# Fitting a minibinder to a GatB/YqeY domain

The starting design is a 63-residue minibinder that lays two helices against a mostly helical face of its target, a GatB/YqeY domain-containing protein. All structures and binding outcomes here are computed predictions, not laboratory measurements.

Target: MTLVEQINSDLKEFLKAGKSFEAGVLRMIIASFKNKEIEKRGNGQDINLSQEEVIDILAKEYKKRKEAMEIYTGAGRANLAEKEKQETEIIKNYLPEQMSAPEIEKSVMEIIEKLGASGQKDFGKVMGQAVKELKGKADSAVISEIVKTKLGN

Starting design: SPELREAILDLPEVARILIRMILEEAKGGGEEEARRKIRRVLPIVGWMIARRIMEDALERAAQ

The predicted pose of the binder on its target:
């Protein structure tokens, strides 16, 4: 069963159970899938979403809500921050387990060693491999900062 | 729903509060720091507003 098929199935179950909040979150996710399909059709691409594209969409939806949660918390709007948190918990069920900063660092160091990389001239090579290996498990901005730091000067 | 409607009516007020909070956090860093923080936050706020509009539309279509 594909991830999209699982999400559609879960939406049906949430609706049957009267879980309108959870259903609402999955409807927004499905709308994001459809928006991507429309974009791909406009570019003359195959509209079928790969597993990688689906995970990327889910990760972006997760990250936006984490950022919104931080903004609401900083503004003293705890009830709005809590809604964002609840939405992230629903989306998280469909994402691979997220890596901690130490875990990302370890993986980047292993990639650097494997590629024989040294210095900033190898940033693109290391970054490309790290994004590929850690897709859906780590924020690319966090990966980028770690790669820059570990390649040093 | 009454909760969604209340949240939509609050969006401009929340956006103003959030921008004020970011400006207060940037005071120690001066005008340049404040501008940098605003540029980072504005796309997120725009997405939050657009999402509320979409949620309302999807809810109306379901009922």
């Amino acid at each position: 069963m594909t991830l999209v098929e699982q999400i559609n199935s879960d939406l049906k179950e949430f609706l049957k159970a009267g879980k309108s909040f959870e259903a609402g979150v999955l409807r927004m996710i499905i709308a994001s899938f459809k928006n991507k399909e429309i974009e791909k059709r406009g570019n003359g691409q195959d509209i079928n979403l790969s597993q990688e594209e689906v995970i990327d969409i889910l990760a972006k939806e997760y990250k936006k809500r984490k950022e919104a949660m931080e903004i609401y918390t900083g503004a003293g709007r705890a009830n709005l921050a809590e809604k964002e948190k609840q939405e992230t918990e629903i989306i998280k069920n469909y994402l691979p387990e997220q890596m901690s900063a130490p875990e990302i660092e370890k993986s980047v160091m292993e990639i650097i060693e494997k590629l024989g990389a040294s210095g900033q001239k190898d940033f693109g090579k290391v970054m490309g491999q790290a994004v590929k290996e850690l897709k859906g498990k780590a924020d690319s901005a966090v990966i980028s900062e770690i790669v820059k730091t570990k390649l040093g000067n | 729903s009454p909760e969604l409607r209340e949240a939509i009516l609050d969006l401009p007020e929340v956006a103003r509060i959030l921008i004020r909070m970011i400006l207060e956090e940037a005071k120690g860093g001066g005008e340049e720091e404040a501008r940098r923080k605003i540029r980072r936050v504005l796309p997120i706020v725009g997405w939050m507003i657009a999402r509320r509009i979409m949620e309302d539309a999807l809810e109306r279509a379901a009922q």

On binder helix 1, V14, I17, L18 and M21 cover a largely nonpolar patch around target I71, Y72 and A75. On helix 2, I44, W47 and M48 follow the target from K64 to Y72, while R51, M54, E55 and L58 gather around target M28. Binder R51 also forms salt bridges with target E84 and E87.

Each mutant is made from, and compared with, the best design so far, called the parent.

## Helix 2 beside target E87

Does the L11N, R52E, E55R mutant lose or gain affinity relative to the parent? It is predicted to gain affinity, and it becomes the parent.

Binder E55 holds a negative charge close to target E87. Arginine turns that repulsion into a salt bridge and still rests against target M28, although it comes near the positive target K83. Binder L58 also picks up target R27. Positions 11 and 52 make no lasting contact before or after, so E55R is the likeliest cause, though it is not tested alone.

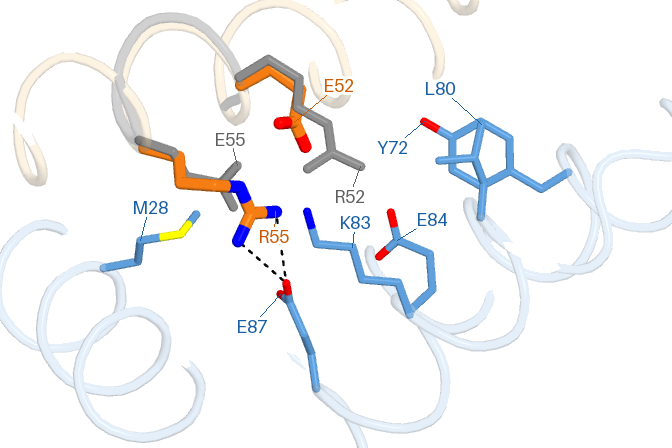
E55R and R52E with target M28, K83, E84 and E87, showing old side chains in gray, new ones in orange and target residues in blue. Dashes in these pictures mark polar contacts in a single prediction; the text goes by what most predictions agree on, which may be fewer bonds.

## Helix 1 and the patch around target A75

Do V14I, M21Q and A57E make the binder–target association less stable? No, predicted stability is about the same, and the parent stays.

Binder V14 grazes target Y72, whereas I14 finds no regular partner. M21 leans on target I71, while Q21 only brushes target I71, G74 and A75. Position 57 stays out of contact, and binder E13 gains a salt bridge to target R77, which may offset the lighter packing.

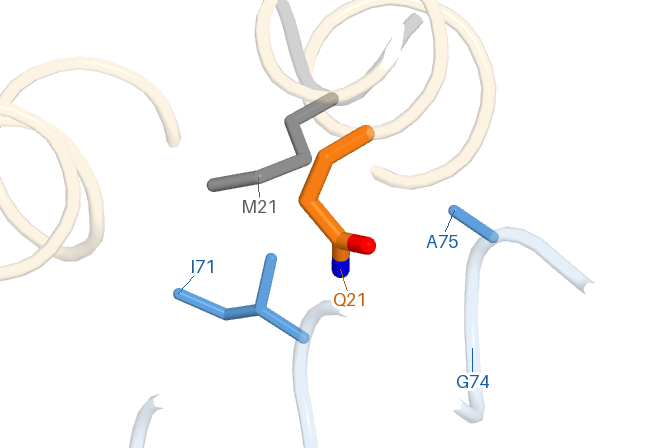
M21Q beside target I71, G74 and A75.

If only V14I and M21Q are made, does binding suffer? No, predicted binding improves, and this mutant becomes the parent.

The binder shifts, and I14, one carbon larger than valine, now nestles against target Y72, A75 and R77. Q21 gives up target I71 and skims target G74. A polar network appears: binder E6 and D10 pair with target R77, and binder N11 hydrogen-bonds to target Y72. These gains seem to outweigh binder I44 leaving target K64 and binder R55 leaving target M28. The previous mutant differs only by A57E, so that mutation apparently cancels the benefit without touching the target.

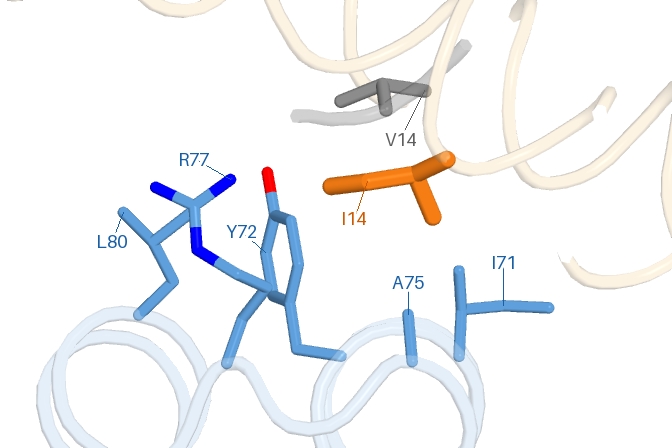
V14I among target I71, Y72, A75, R77 and L80, with the old binder laid onto the new pose.

## Helix 2 across target K64 and M28

Would you expect W47D and M54Y to help this binder engage the target? No, they are predicted to hinder engagement severely, and both are dropped.

In the parent, W47 lies along target K64 and R65, and M54 meets target M28. The mutant cannot be placed reliably, so its contacts are unknown. Aspartate could complement those positive charges but lacks tryptophan's broad surface, and tyrosine may fit poorly where flexible methionine sits. Either could be responsible.

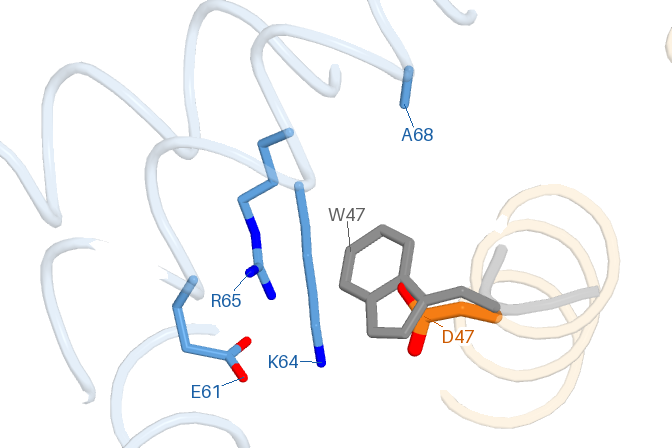
W47D with target E61, K64, R65 and A68.

Should I14V, M54E and R55E go into the affinity-maturation round? No; they greatly undermine predicted binding.

No dependable pose emerges. Valine trims the side chain that reaches target Y72, A75 and R77, E54 brings charge to the contact with target M28, and E55 removes the positive partner of target E87. Each is a plausible cost, but this mutant cannot separate them.

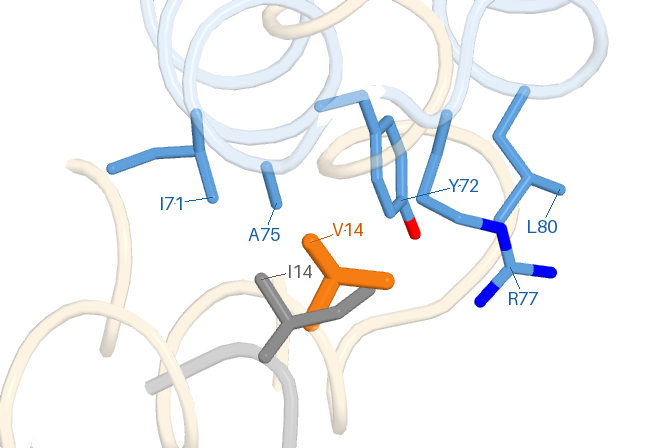
I14V near target Y72, A75 and R77, with the mutant laid onto the parent's pose.

If we make M54E alone, do we lose affinity? Yes, predicted affinity falls sharply, and the parent keeps M54.

Glutamate still lies against target M28, but a charged group is probably a poor substitute for methionine beside a nonpolar side chain. The binder shifts and loses the polar network of E6, D10 and N11. Binder E13 takes over target R77, and binder I17 meets target Y72 and A75, evidently without making up the loss.

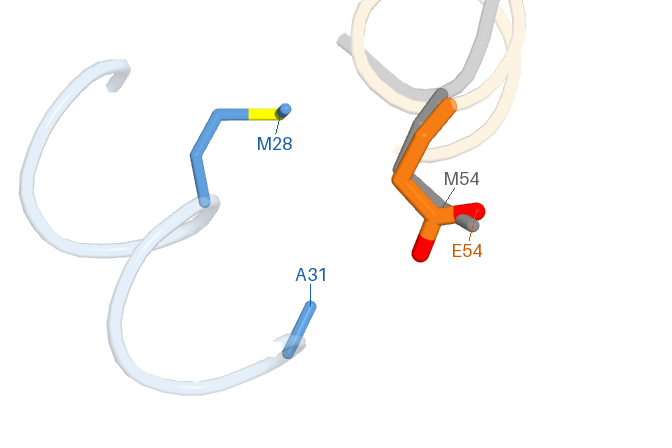
M54E next to target M28 and A31.

## The charged contacts and their surroundings

Does the D10E mutant gain or lose affinity against the parent? It is predicted to lose a great deal, and it is set aside.

Binder D10 pairs with target R77, but E10, with the same charge and an extra methylene, has no stable partner. The pose moves, the polar network dissolves, and binder I14 leaves target Y72. New packing by binder I17, I44 and R55 does not compensate. In this parent, side-chain length seems to matter even when charge is conserved.

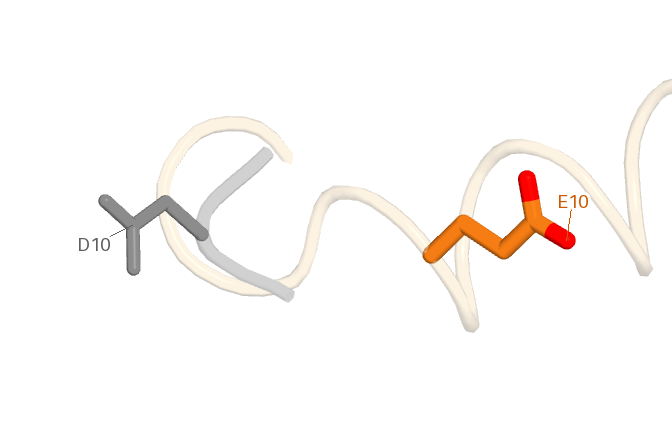
D10E, with the old binder laid onto the new pose and no target residue near enough to draw.

Do Q21E and R55E make the association less stable? Yes, the modelled association is far less stable, so neither is kept.

Binder Q21 has only a glancing contact with target G74, whereas R55 forms a salt bridge with target E87. The mutant has no trustworthy pose to inspect. Restoring a negative charge opposite target E87 is an obvious suspect, though the added charge at position 21 may contribute.

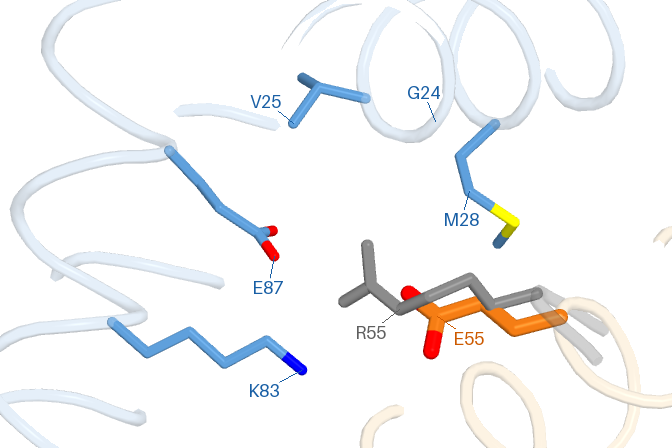
R55E with target G24, V25, M28, K83 and E87.

If A50R were made, would binding suffer? Yes, predicted binding would suffer, so alanine stays.

Neither residue at position 50 holds on to the target. Nevertheless, the binder shifts much as it does with M54E, trading the polar network for contacts through its E13 and I17. The contacts do not reveal why arginine triggers this.

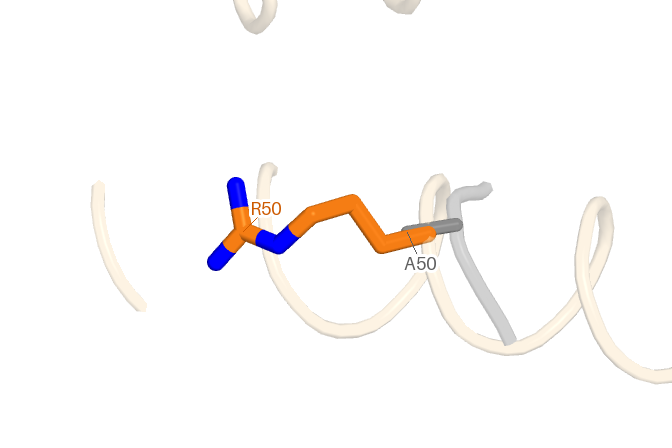
A50R, with no target residue close enough to show.

Would you expect E3D to help the binder engage? No, it is predicted to hinder engagement and is not carried forward.

Binder E3 just reaches target K83, and the shorter aspartate does not. That loss looks minor, but the polar network at target R77 and Y72 also disappears. This may be the larger cost, although its link to position 3 is unclear.

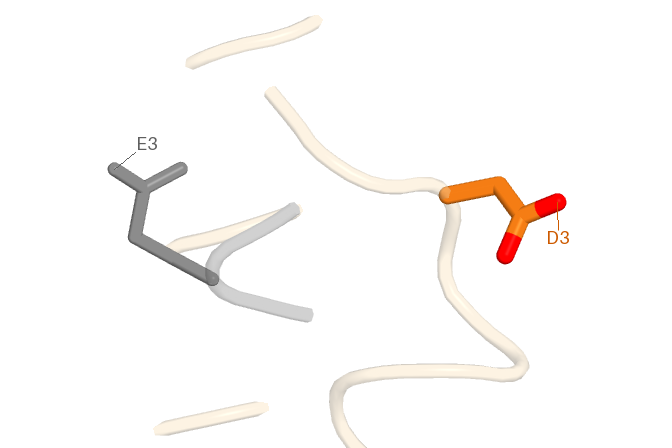
E3D, with the old binder laid onto the new pose and no target residue within drawing range.

Should E6A and R51L go into affinity maturation? No; they are predicted to undermine binding badly.

Alanine cannot make the salt bridge from binder E6 to target R77. Leucine might preserve R51's contact with target M28, but it cannot pair with target E84 and E87. Although it removes a like charge near target R65, the mutant finds no convincing pose. Lost charge pairing is a reasonable explanation, with neither mutation isolated.

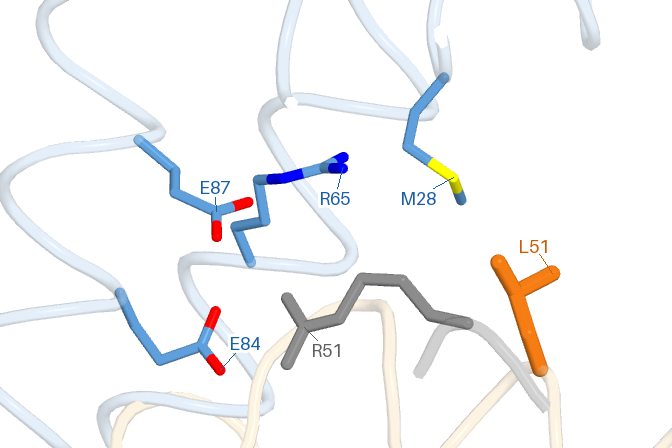
R51L among target M28, R65, E84 and E87, with the mutant laid onto the parent's pose.

## Within helix 1

If we make P12L, do we lose affinity? No, we gain a great deal of predicted affinity, and this mutant becomes the parent.

Neither proline nor leucine makes a lasting target contact here. Binder R55 returns to target M28, and binder E6 lets go of target R77, changes that hardly explain so large a gain. Proline lacks the backbone NH used in helical hydrogen bonding, so leucine may steady the helix that presents binder D10, N11 and I14.

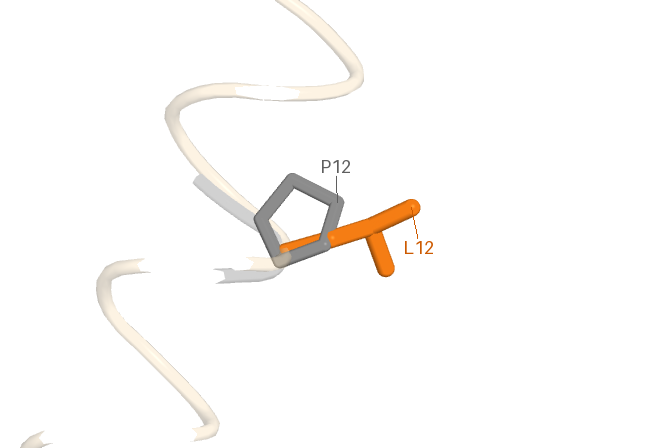
P12L, with no target residue near enough to appear.

## Along the target from K64 to R77

Does the D10Y, M48F, R51E mutant lose or gain affinity? It loses heavily in the prediction, and the parent stands.

With no reliable pose, only the old contacts offer guidance. Y10 lacks the charge that pairs D10 with target R77. A rigid phenylalanine may not fit where M48 settles among target A68, I71 and Y72. E51 would face target E84 and E87 with their own charge. Any of these could contribute.

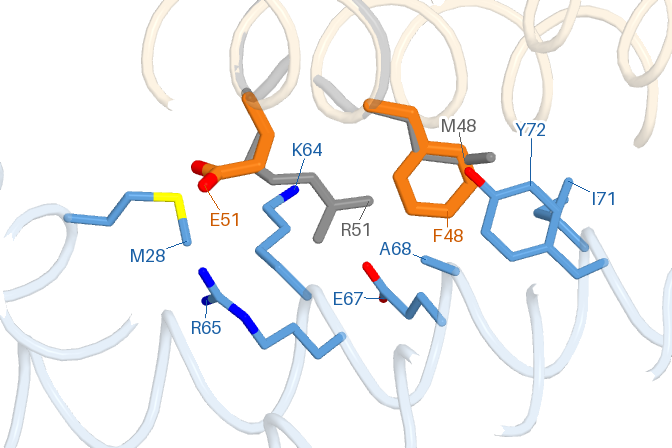
R51E and M48F with target M28, R65, A68, I71 and Y72, the mutant laid onto the parent's pose.

Do L18V and W47R destabilize the association? No, computed stability is about the same, and the parent is retained.

Binder L18 spans target I71, G74 and A75, while the smaller valine keeps only the last. R47 stays against target K64 and exchanges tryptophan's contact with target R65 for a salt bridge to target E67. Elsewhere, binder Q21 hydrogen-bonds to the backbone of target G74, binder R51 leans on target R65, and binder R55 leaves target M28. New polar contacts may balance the lost packing.

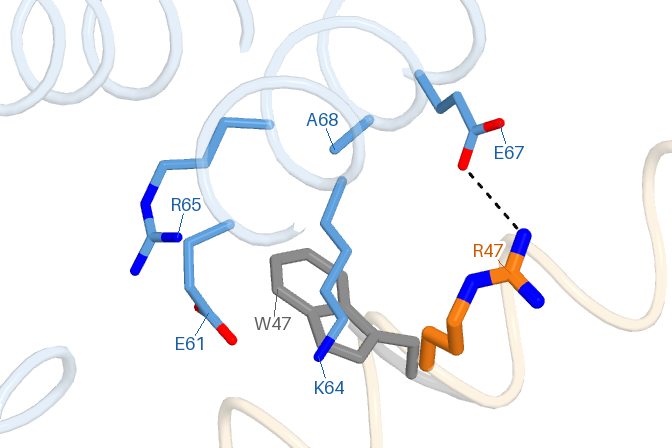
W47R beside target K64, R65, E67 and A68.

If D10E, W47Q and A62D are made, does binding suffer? No, predicted binding holds steady, and the parent is unchanged.

Q47 only grazes target K64 and E67, where tryptophan covers target K64 and R65. D62 turns alanine's faint contact with target R27 into a salt bridge, and the backbone of binder L58 hydrogen-bonds to that same arginine, perhaps compensating. E10 keeps the salt bridge to target R77 this time, so the harm from D10E appears to depend on the surrounding sequence.

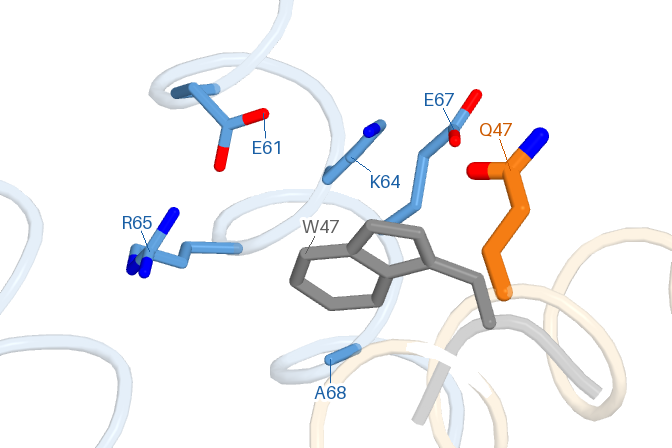
W47Q beside target K64, R65, E67 and A68.

## Facing target E84 and E87

Would you expect R51L and R55M to help engagement? No, predicted engagement is far poorer, and both are discarded.

In the parent, these arginines touch target M28 and between them pair with target E84 and E87. The mutant adopts a different pose, in which L51 merely brushes target I38 and M55 has no consistent partner. Nonpolar replacements apparently do not suffice, suggesting that the charges help position helix 2.

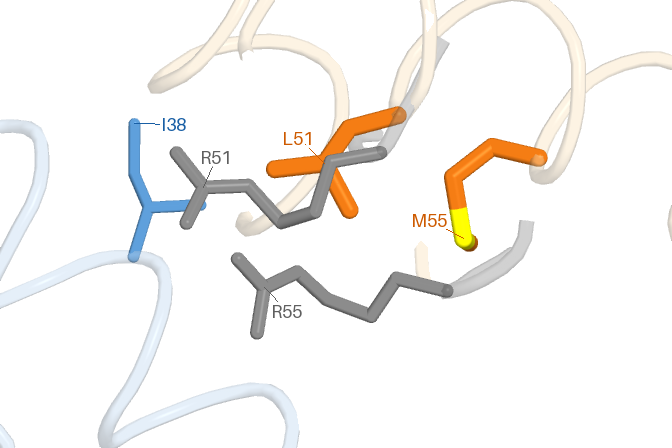
R51L and R55M with target I38, the old binder laid onto the new pose.

Do Q21P and R55E belong in the affinity-maturation round? No; they weaken predicted binding.

E55 still rests on target M28 but now confronts target E87 with a like charge. P21 loses glutamine's light touch on target G74 and may distort helix 1, where N11 loses its hydrogen bond to target Y72. The share of each mutation is unknown.

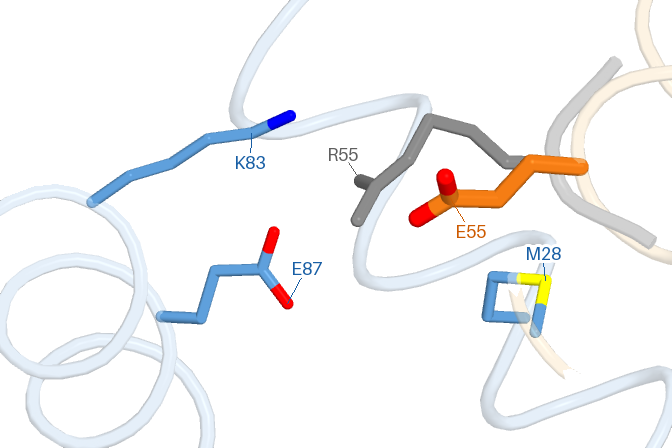
R55E with target M28, K83 and E87.

## The whole interface

The best design overall is the P12L mutant, which also carries L11N, V14I, M21Q, R52E and E55R. Its interface is modelled with confidence, and its predicted binding is far better than that of the starting design.

Final design: SPELREAILDNLEIARILIRQILEEAKGGGEEEARRKIRRVLPIVGWMIAREIMRDALERAAQ

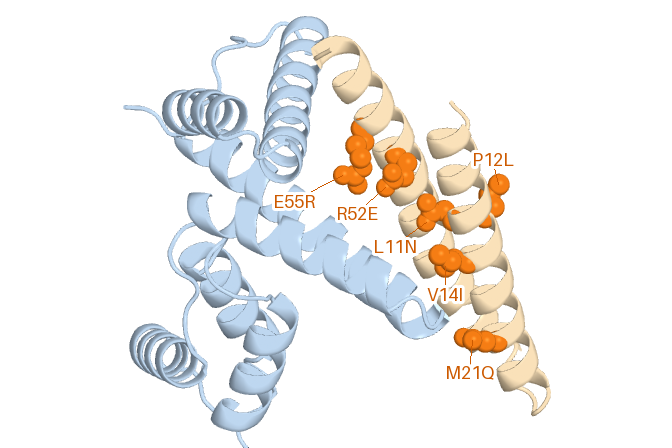
The final complex, with the target in pale blue, the binder in pale orange and side chains that differ from the start as orange spheres.

On binder helix 2, the predictions favor arginines at 51 and 55, facing the acidic patch of target E84 and E87 while lying against target M28. Every mutant that removes either fares worse, though always alongside other mutations. Nonpolar V41, I44, M48 and L58 supply further packing. Methionine is strongly preferred to glutamate at 54, even though it is not among the final design's main contacts. Position 47 seems more forgiving, accepting arginine or glutamine in the combinations tried.

On binder helix 1, they favor an acid at 10 for target R77, most dependably aspartate, and a hydrogen-bonding asparagine at 11 for target Y72. Aliphatic side chains at 14 and 18 suit the patch around target A75, and leucine is much preferred to proline at 12.

The predictions argue against acids at binder 51, 54 and 55, and against trading the arginines for nonpolar residues. They also warn against treating positions with little or no target contact as free to change: E3D, A50R and apparently A57E all carry a predicted cost.